User: The target is a bacterial ChrR-like cupin domain-containing protein, possibly a single domain of it. What is its binding site like?

Target: MNAISVNVNDMKWSGASGYPTGTEEKVLSMGGGIAPRTTLLRLPPGWKMDSHSHRFTELHYVLEGQVESQGQKYPVGTFRVIPKGVDHGPFGSEAGAIVLVVWCSLAEEAD

Starting minibinder: GSSEPVEVEATIPEGATKEEKRQILERAAEEHTRQVAEALREEGFSDEKTEGAAAALLAFLLAQIAEFLN

The two are predicted to dock like this:
Amino acid sequence: MNAISVNVNDMKWSGASGYPTGTEEKVLSMGGGIAPRTTLLRLPPGWKMDSHSHRFTELHYVLEGQVESQGQKYPVGTFRVIPKGVDHGPFGSEAGAIVLVVWCSLAEEAD
Amino acid sequence: GSSEPVEVEATIPEGATKEEKRQILERAAEEHTRQVAEALREEGFSDEKTEGAAAALLAFLLAQIAEFLN
Repeated sequence: MNAISVNVNDMKWSGASGYPTGTEEKVLSMGGGIAPRTTLLRLPPGWKMDSHSHRFTELHYVLEGQVESQGQKYPVGTFRVIPKGVDHGPFGSEAGAIVLVVWCSLAEEAD
Repeated sequence: GSSEPVEVEATIPEGATKEEKRQILERAAEEHTRQVAEALREEGFSDEKTEGAAAALLAFLLAQIAEFLN
């Protein structure tokens, strides 16, 4: 039997800590060991977030709607890899969006 | 089971060669990607959206593994 790192029957959208009010998340994988933290992030229409940086390298993949930043549009199917420690943004989503967000913790398991 | 999440575990043996480490980590990345794809389908995303996201996820994880082992 394959191990399943996600239990979608017990999971629901909840407020996303560290994001503007109204942002929601659904955690698909908690991360740990070599497993990356993987979430869906739901952005309400009119969403905006100031420039920021992270301590982990991140993948952002747009699954629904669109994200905008600095005159660029990121529709469904676009993705970005954001290196740790690099400021990125500001971001907006006029129509709203759902984004797959992945944080890689692999380096923390260095022997 | 639905009572607790089940995580994919992979342990790198003591003394593993760089190639053995790479193979172990790549298999774990592939399994994680498969599990995420299953979760996306359960959320109702089309096969096209799911396959696109899974491809990007796998490519991302493989790049991180290469960086980690380098």

Model: The site is a largely hydrophobic stretch of strands, edged by loops and a helix. The binder lays two helices against it. All structures and binding effects here are predicted, not measured.

User: Each step builds on the best design so far. Binder V6 has no stable contact, A39 touches target L28, and K49 meets target V76 and salt-bridges E64. How would V6I/A39R/K49R change the interaction?

Model: It is predicted to strengthen it, so these replacements carry forward. Loop residue I6 rests on target L28 and makes backbone hydrogen bonds with L28 and S29. R49 trades its salt bridge for contact with target L63, while R39 only grazes L28. Anchoring the loop may help, though no replacement is isolated.

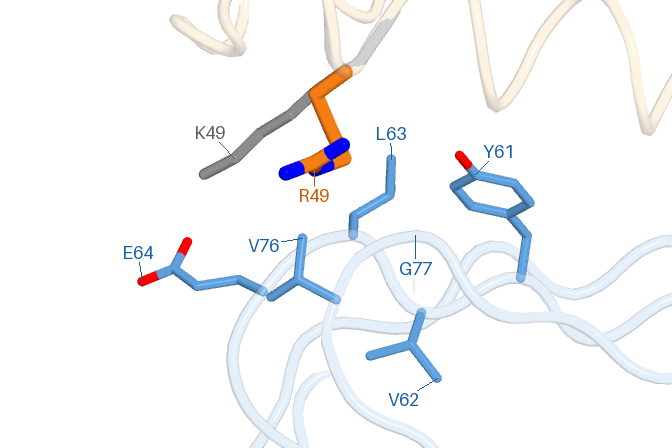
K49R near target L63, E64 and V76, with the old side chain gray, the new one orange and target residues blue. In every panel, a dashed line is a polar contact in that particular model; a bond that most other predictions lack is treated as absent in the text.

User: Binder S3 hydrogen-bonds to target N9, E43 salt-bridges target K26, and A56 lies against target Y61 and F79. Would you keep S3T/E43H/A56G or drop it?

Model: Drop it; predicted binding suffers greatly. H43 hydrogen-bonds to target K26 without the salt bridge, T3 and G56 make only faint contact, and binder A53 loses its backbone hydrogen bond to target Y61. Lost charge pairing and packing may both matter.

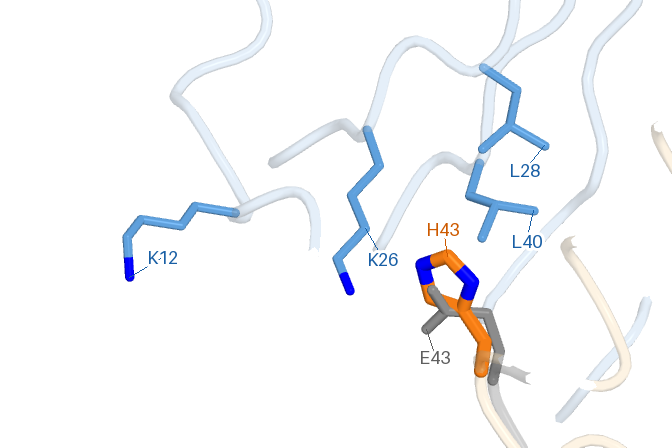
E43H beside target K26 and L40.

User: Binder F45 touches target L63 and I98, and L57 touches target L59 and V102. Weaker or stronger with F45H/L57Y?

Model: Much weaker, as modelled. H45 loses target I98. Y57 leaves target L59 and hydrogen-bonds to T38, which loses its bond to binder H32. More polar rings probably suit these hydrophobic patches poorly.

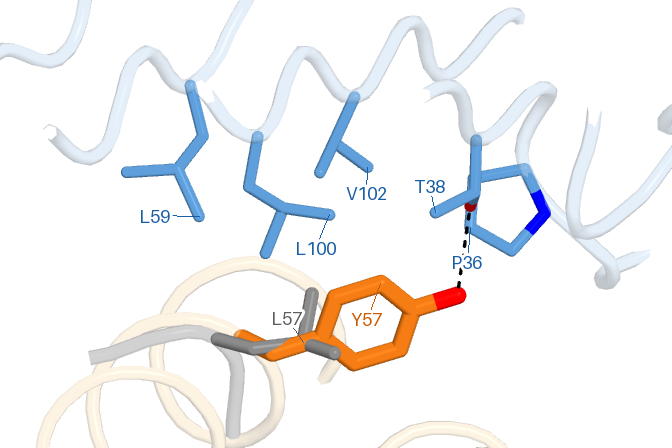
L57Y among target P36, T38, L59 and V102.

User: Binder S3 bonds to target N9, and A53 in the second helix sits against target Y61. Is S3T/A53F a gain-of-binding variant?

Model: No, a large loss is predicted. The binder cannot be placed reliably, so its contacts are unknown. Phenylalanine may be too bulky beside target Y61.

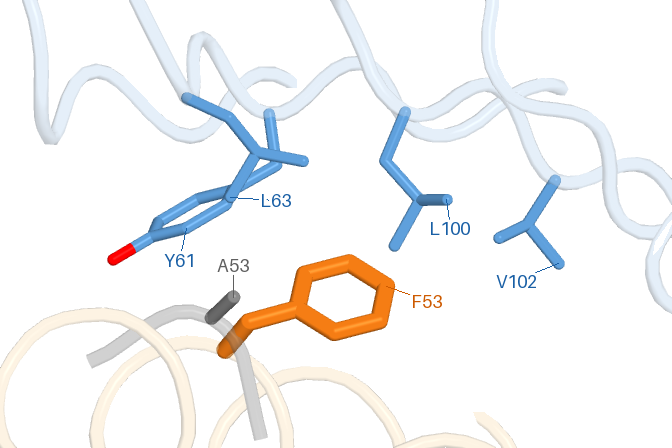
A53F with target Y61, L63, L100 and V102.

User: Binder V8 grazes target A35, F45 meets target L63 and I98, and F68 meets target L106. What would V8N/F45K/F68A do to the interaction?

Model: It is expected to weaken it. K45 gains a salt bridge to target E64 but loses I98, while A68 still reaches target L106. The new charge pair may not repay removing the aromatic rings.

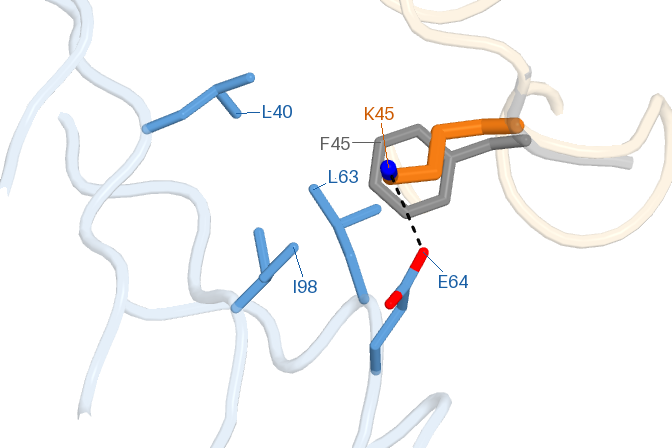
F45K near target L63, E64 and I98.

User: Binder S3 bonds to target N9, H32 touches target P36 and hydrogen-bonds to T38, and Q64 meets target C104. Keep or drop S3G/H32Y/Q64E?

Model: Drop it; computed binding falls. Y32 keeps histidine's contacts and adds target S29, and E64 adds target T57. However, G3 loses the hydrogen bond, and binder L40 loses target L40 and L63. The larger ring might shift the first helix, but its effect is not isolated.

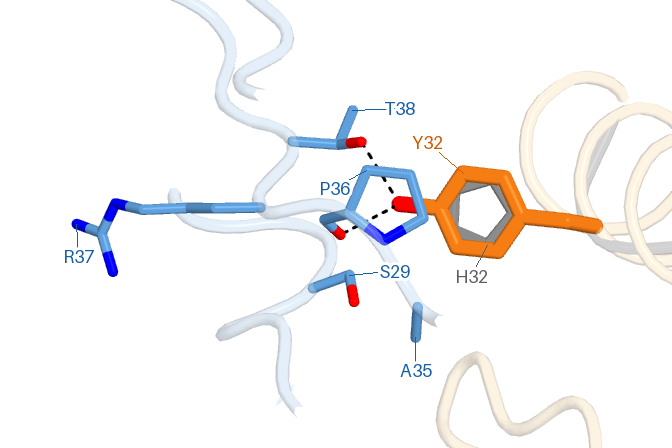
H32Y beside target S29, P36 and T38.

User: Binder L61 rests against target P36. Is the binder weaker or stronger with L61K?

Model: Weaker, by prediction. K61 still reaches target P36, but binder H32 loses its bond to target T38, and binder L40 parts from target L40. A charge here probably disturbs the surrounding nonpolar packing.

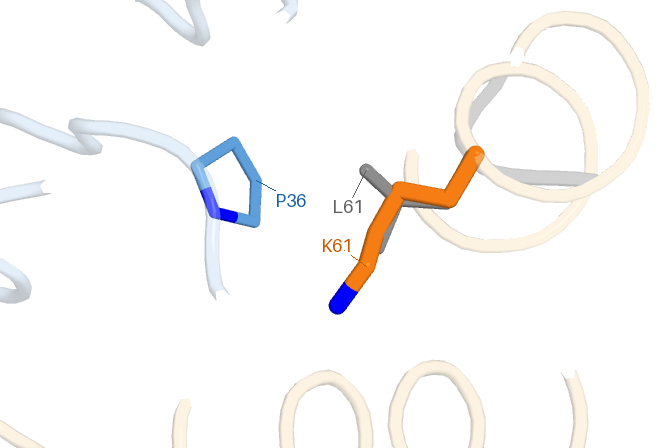
L61K next to target P36.

User: Binder G52 grazes target Y61, A53 nestles against it, and L57 meets target L59 and V102. Does G52I/A53S/L57F count as a gain in binding?

Model: No, predicted binding drops sharply. No dependable arrangement emerges, so crowding along the second helix is only a guess.

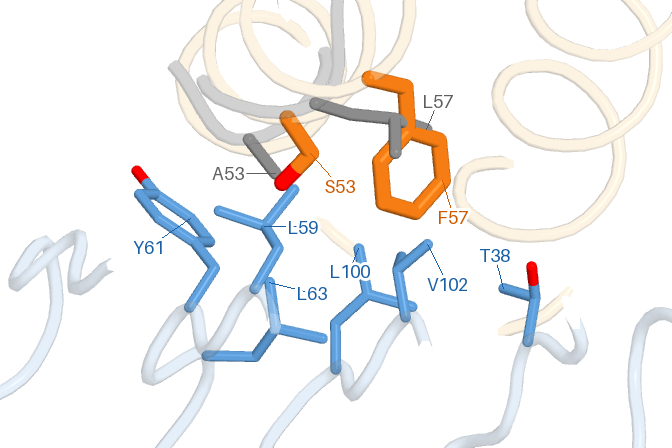
L57F and A53S with target L59, Y61 and V102.

User: Binder S3 bonds to target N9, L25 touches target I34, and A56 faces target Y61 and F79. How would S3R/L25A/A56M affect the interaction?

Model: It would weaken it greatly in the model. R3 touches target N9 without the hydrogen bond, and A25 hardly reaches target I34. M56 keeps its aromatic neighbours, but binder A53 loses its bond to target Y61, suggesting that bulk displaces the helix.

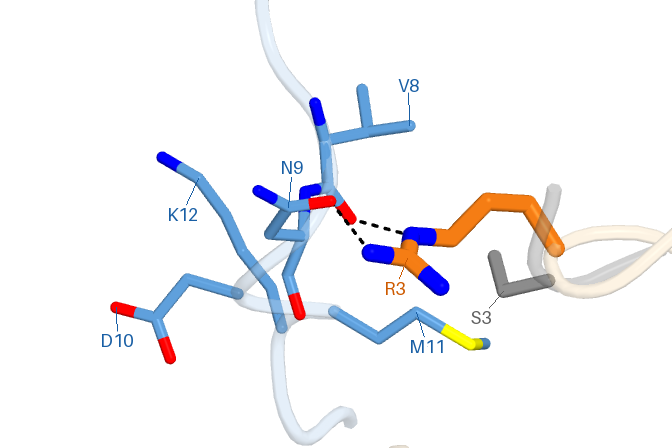
S3R near target N9, D10 and M11.

User: Binder E43 pairs with target K26, A56 faces target Y61 and F79, and F68 touches target L106. Would you keep E43G/A56R/F68L?

Model: Drop it; expected binding suffers. R56 and L68 retain those neighbours, but G43 gives up the salt bridge, and binder A53 again loses its bond to target Y61. Either loss could contribute.

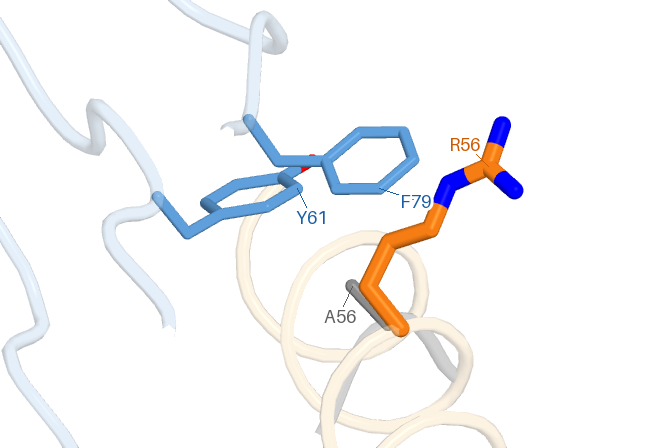
A56R beside target Y61 and F79.

User: Binder R49 lies along target L63 and V76. Weaker or stronger with R49Q?

Model: Neither, as predicted, so R49 stays. Q49 exchanges that packing for a hydrogen bond to the backbone of target L63, perhaps an even trade.

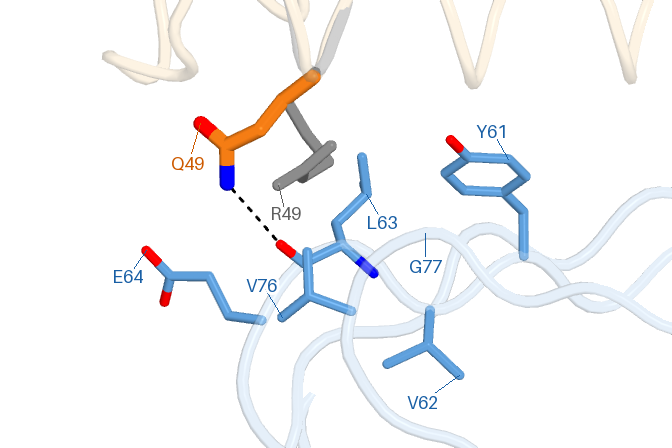
R49Q near target L63, E64 and V76.

User: Binder A10, in the loop before the first helix, only brushes target I34. Should A10P be considered a gain-of-binding variant?

Model: Yes, it gains predicted binding and becomes the best design so far. P10 settles against target I34, while binder R39 and I65 pick up target L28 and L106, respectively. Proline likely supplies nonpolar surface and stiffens the loop.

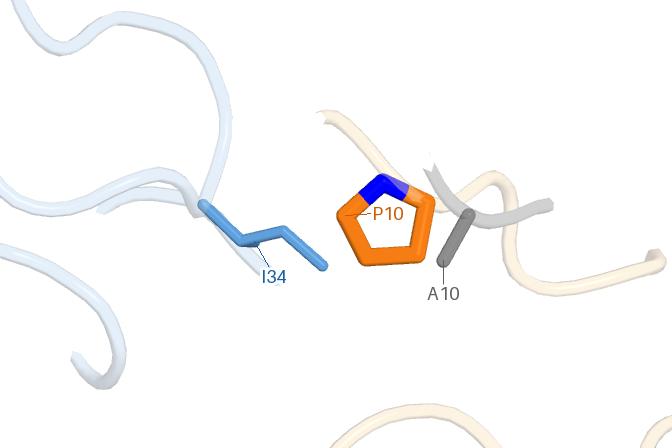
A10P next to target I34.

User: Binder F68 now touches target L106 and A110. How would F68Y change the interaction?

Model: It likely wouldn't, according to the prediction, and F68 stays. Y68 keeps target L106 but loses A110. This end of the helix seems to tolerate a hydroxyl without benefiting.

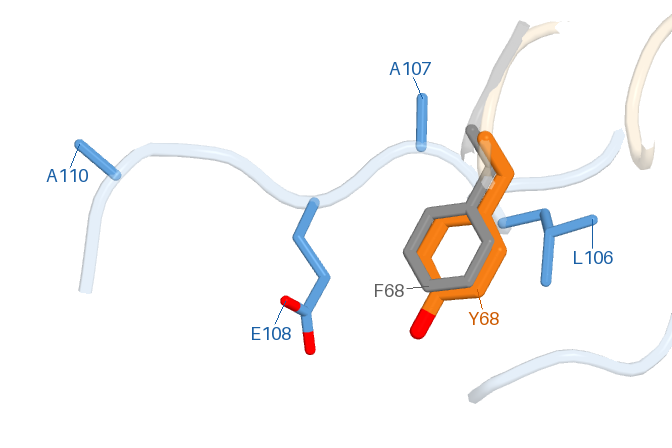
F68Y with target L106 and A110.

User: Binder S2 has no lasting contact, and P5 just skims target L28. Keep or drop S2P/P5L?

Model: Keep it; modelled binding improves, and both replacements carry forward. L5 lies against target V27 and L28, while P2 finds no stable partner. Better hydrophobic cover of that strand is a plausible cause, though this step does not separate the replacements.

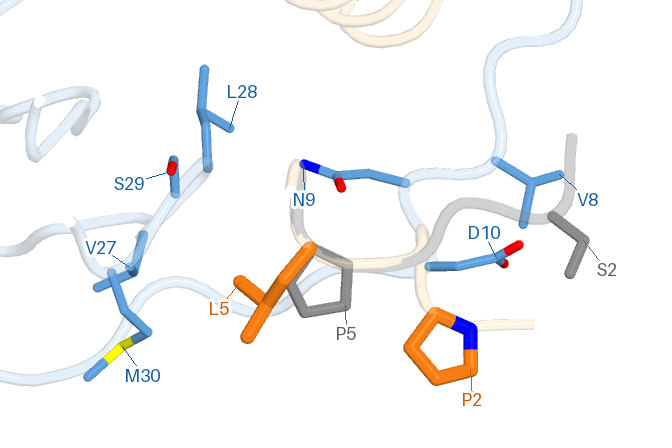
P5L and S2P with target N9, D10, V27 and L28.

User: Binder I65 touches target L106. Is binding weaker or stronger with I65V?

Model: Neither, as computed, so I65 remains. The shorter valine scarcely reaches target L106, suggesting that this contact contributes little.

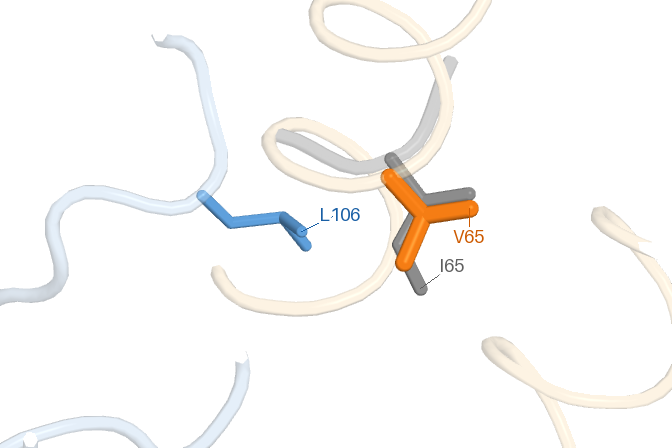
I65V beside target L106.

User: Binder G1 makes a backbone hydrogen bond to target D10, and H32 meets target P36 and bonds to T38. Is G1H/H32F a gain in binding?

Model: No, it loses predicted binding. H1 has no stable contact. F32 touches target S29 and P36, but its ring cannot hydrogen-bond to T38. Either missing bond may matter, as may the larger ring.

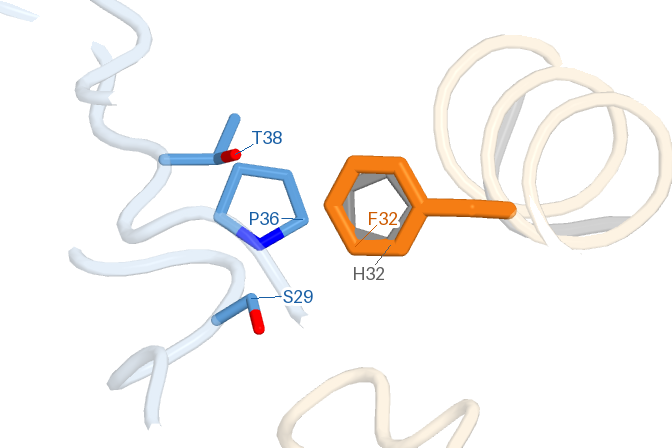
H32F among target S29, P36 and T38.

User: Binder I6 holds target L28 and S29, and V36 grazes target L28, T38 and L100. Binder F60 sits among target T57, E58, L59, V81, V102 and C104. How would I6T/V36T/F60H change the interaction?

Model: It is predicted to weaken it severely. T6 loses its hold, binder L5 leaves target V27 and L28, and H60 retains only target L59, V81 and C104. T36 changes little. A released loop and a poorly filled hydrophobic pocket probably both contribute.

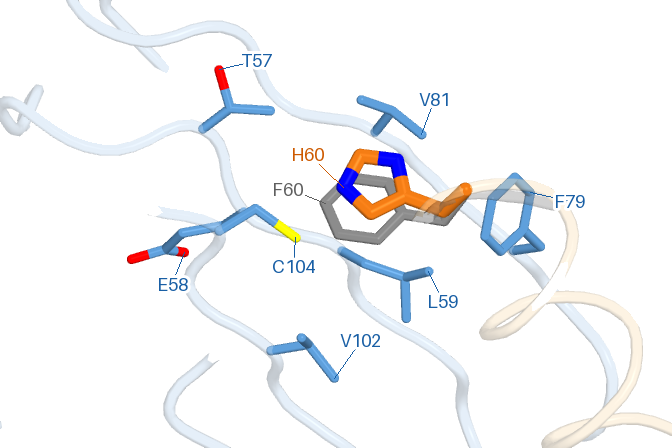
F60H among target T57, L59, V81, V102 and C104.

User: Binder E9 lightly brushes target A35. Would you keep E9K or drop it?

Model: Either way; predicted binding hardly shifts, and E9 stays. K9 makes no lasting contact, so charge at this loop position probably matters little.

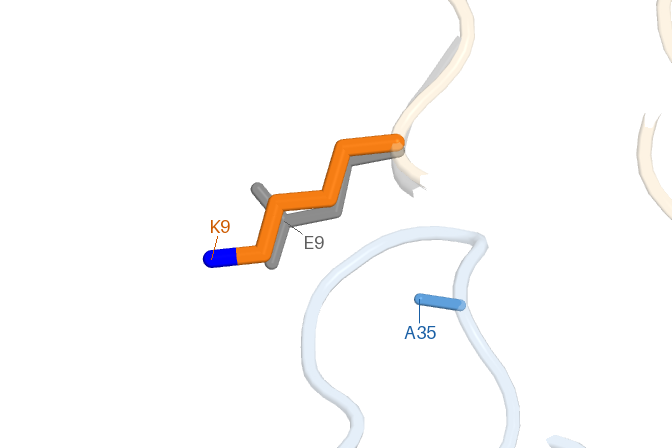
E9K near target A35.

User: Which design is best overall?

Model: The one carrying S2P/P5L/V6I/A10P/A39R/K49R. Its predicted binding is far better than the starting design's, and its interface is modelled with confidence.

Final design: GPSELIEVEPTIPEGATKEEKRQILERAAEEHTRQVAERLREEGFSDERTEGAAAALLAFLLAQIAEFLN

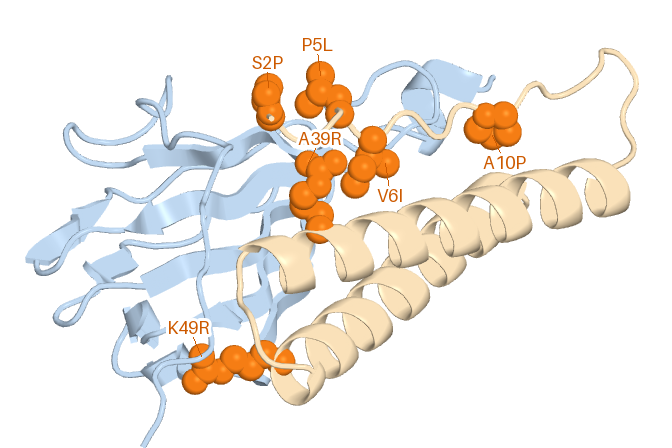
The final complex, with the target pale blue, the binder pale orange and side chains that differ from the start as orange spheres.

User: What does this target want from a binder?

Model: The predictions favor a hydrophobic core: binder L57 and F60 against target L59 and V102, F45 against target L63 and I98, and L61 against target P36. They favor alanine at binder positions 53 and 56 beside target Y61, with polar links from binder H32 to target T38 and binder E43 to target K26. In the binder's opening loop, they favor nonpolar L5 and I6 along target L28, and P10 against target I34.

Binder positions 9, 49, 65 and 68 tolerate the single replacements tried. The predictions argue against charge at binder position 61, more polar side chains at 45, 57 or 60, bulk at 53 or 56, and glycine at 56. Of these cautions, only the one at position 61 rests on an isolated replacement.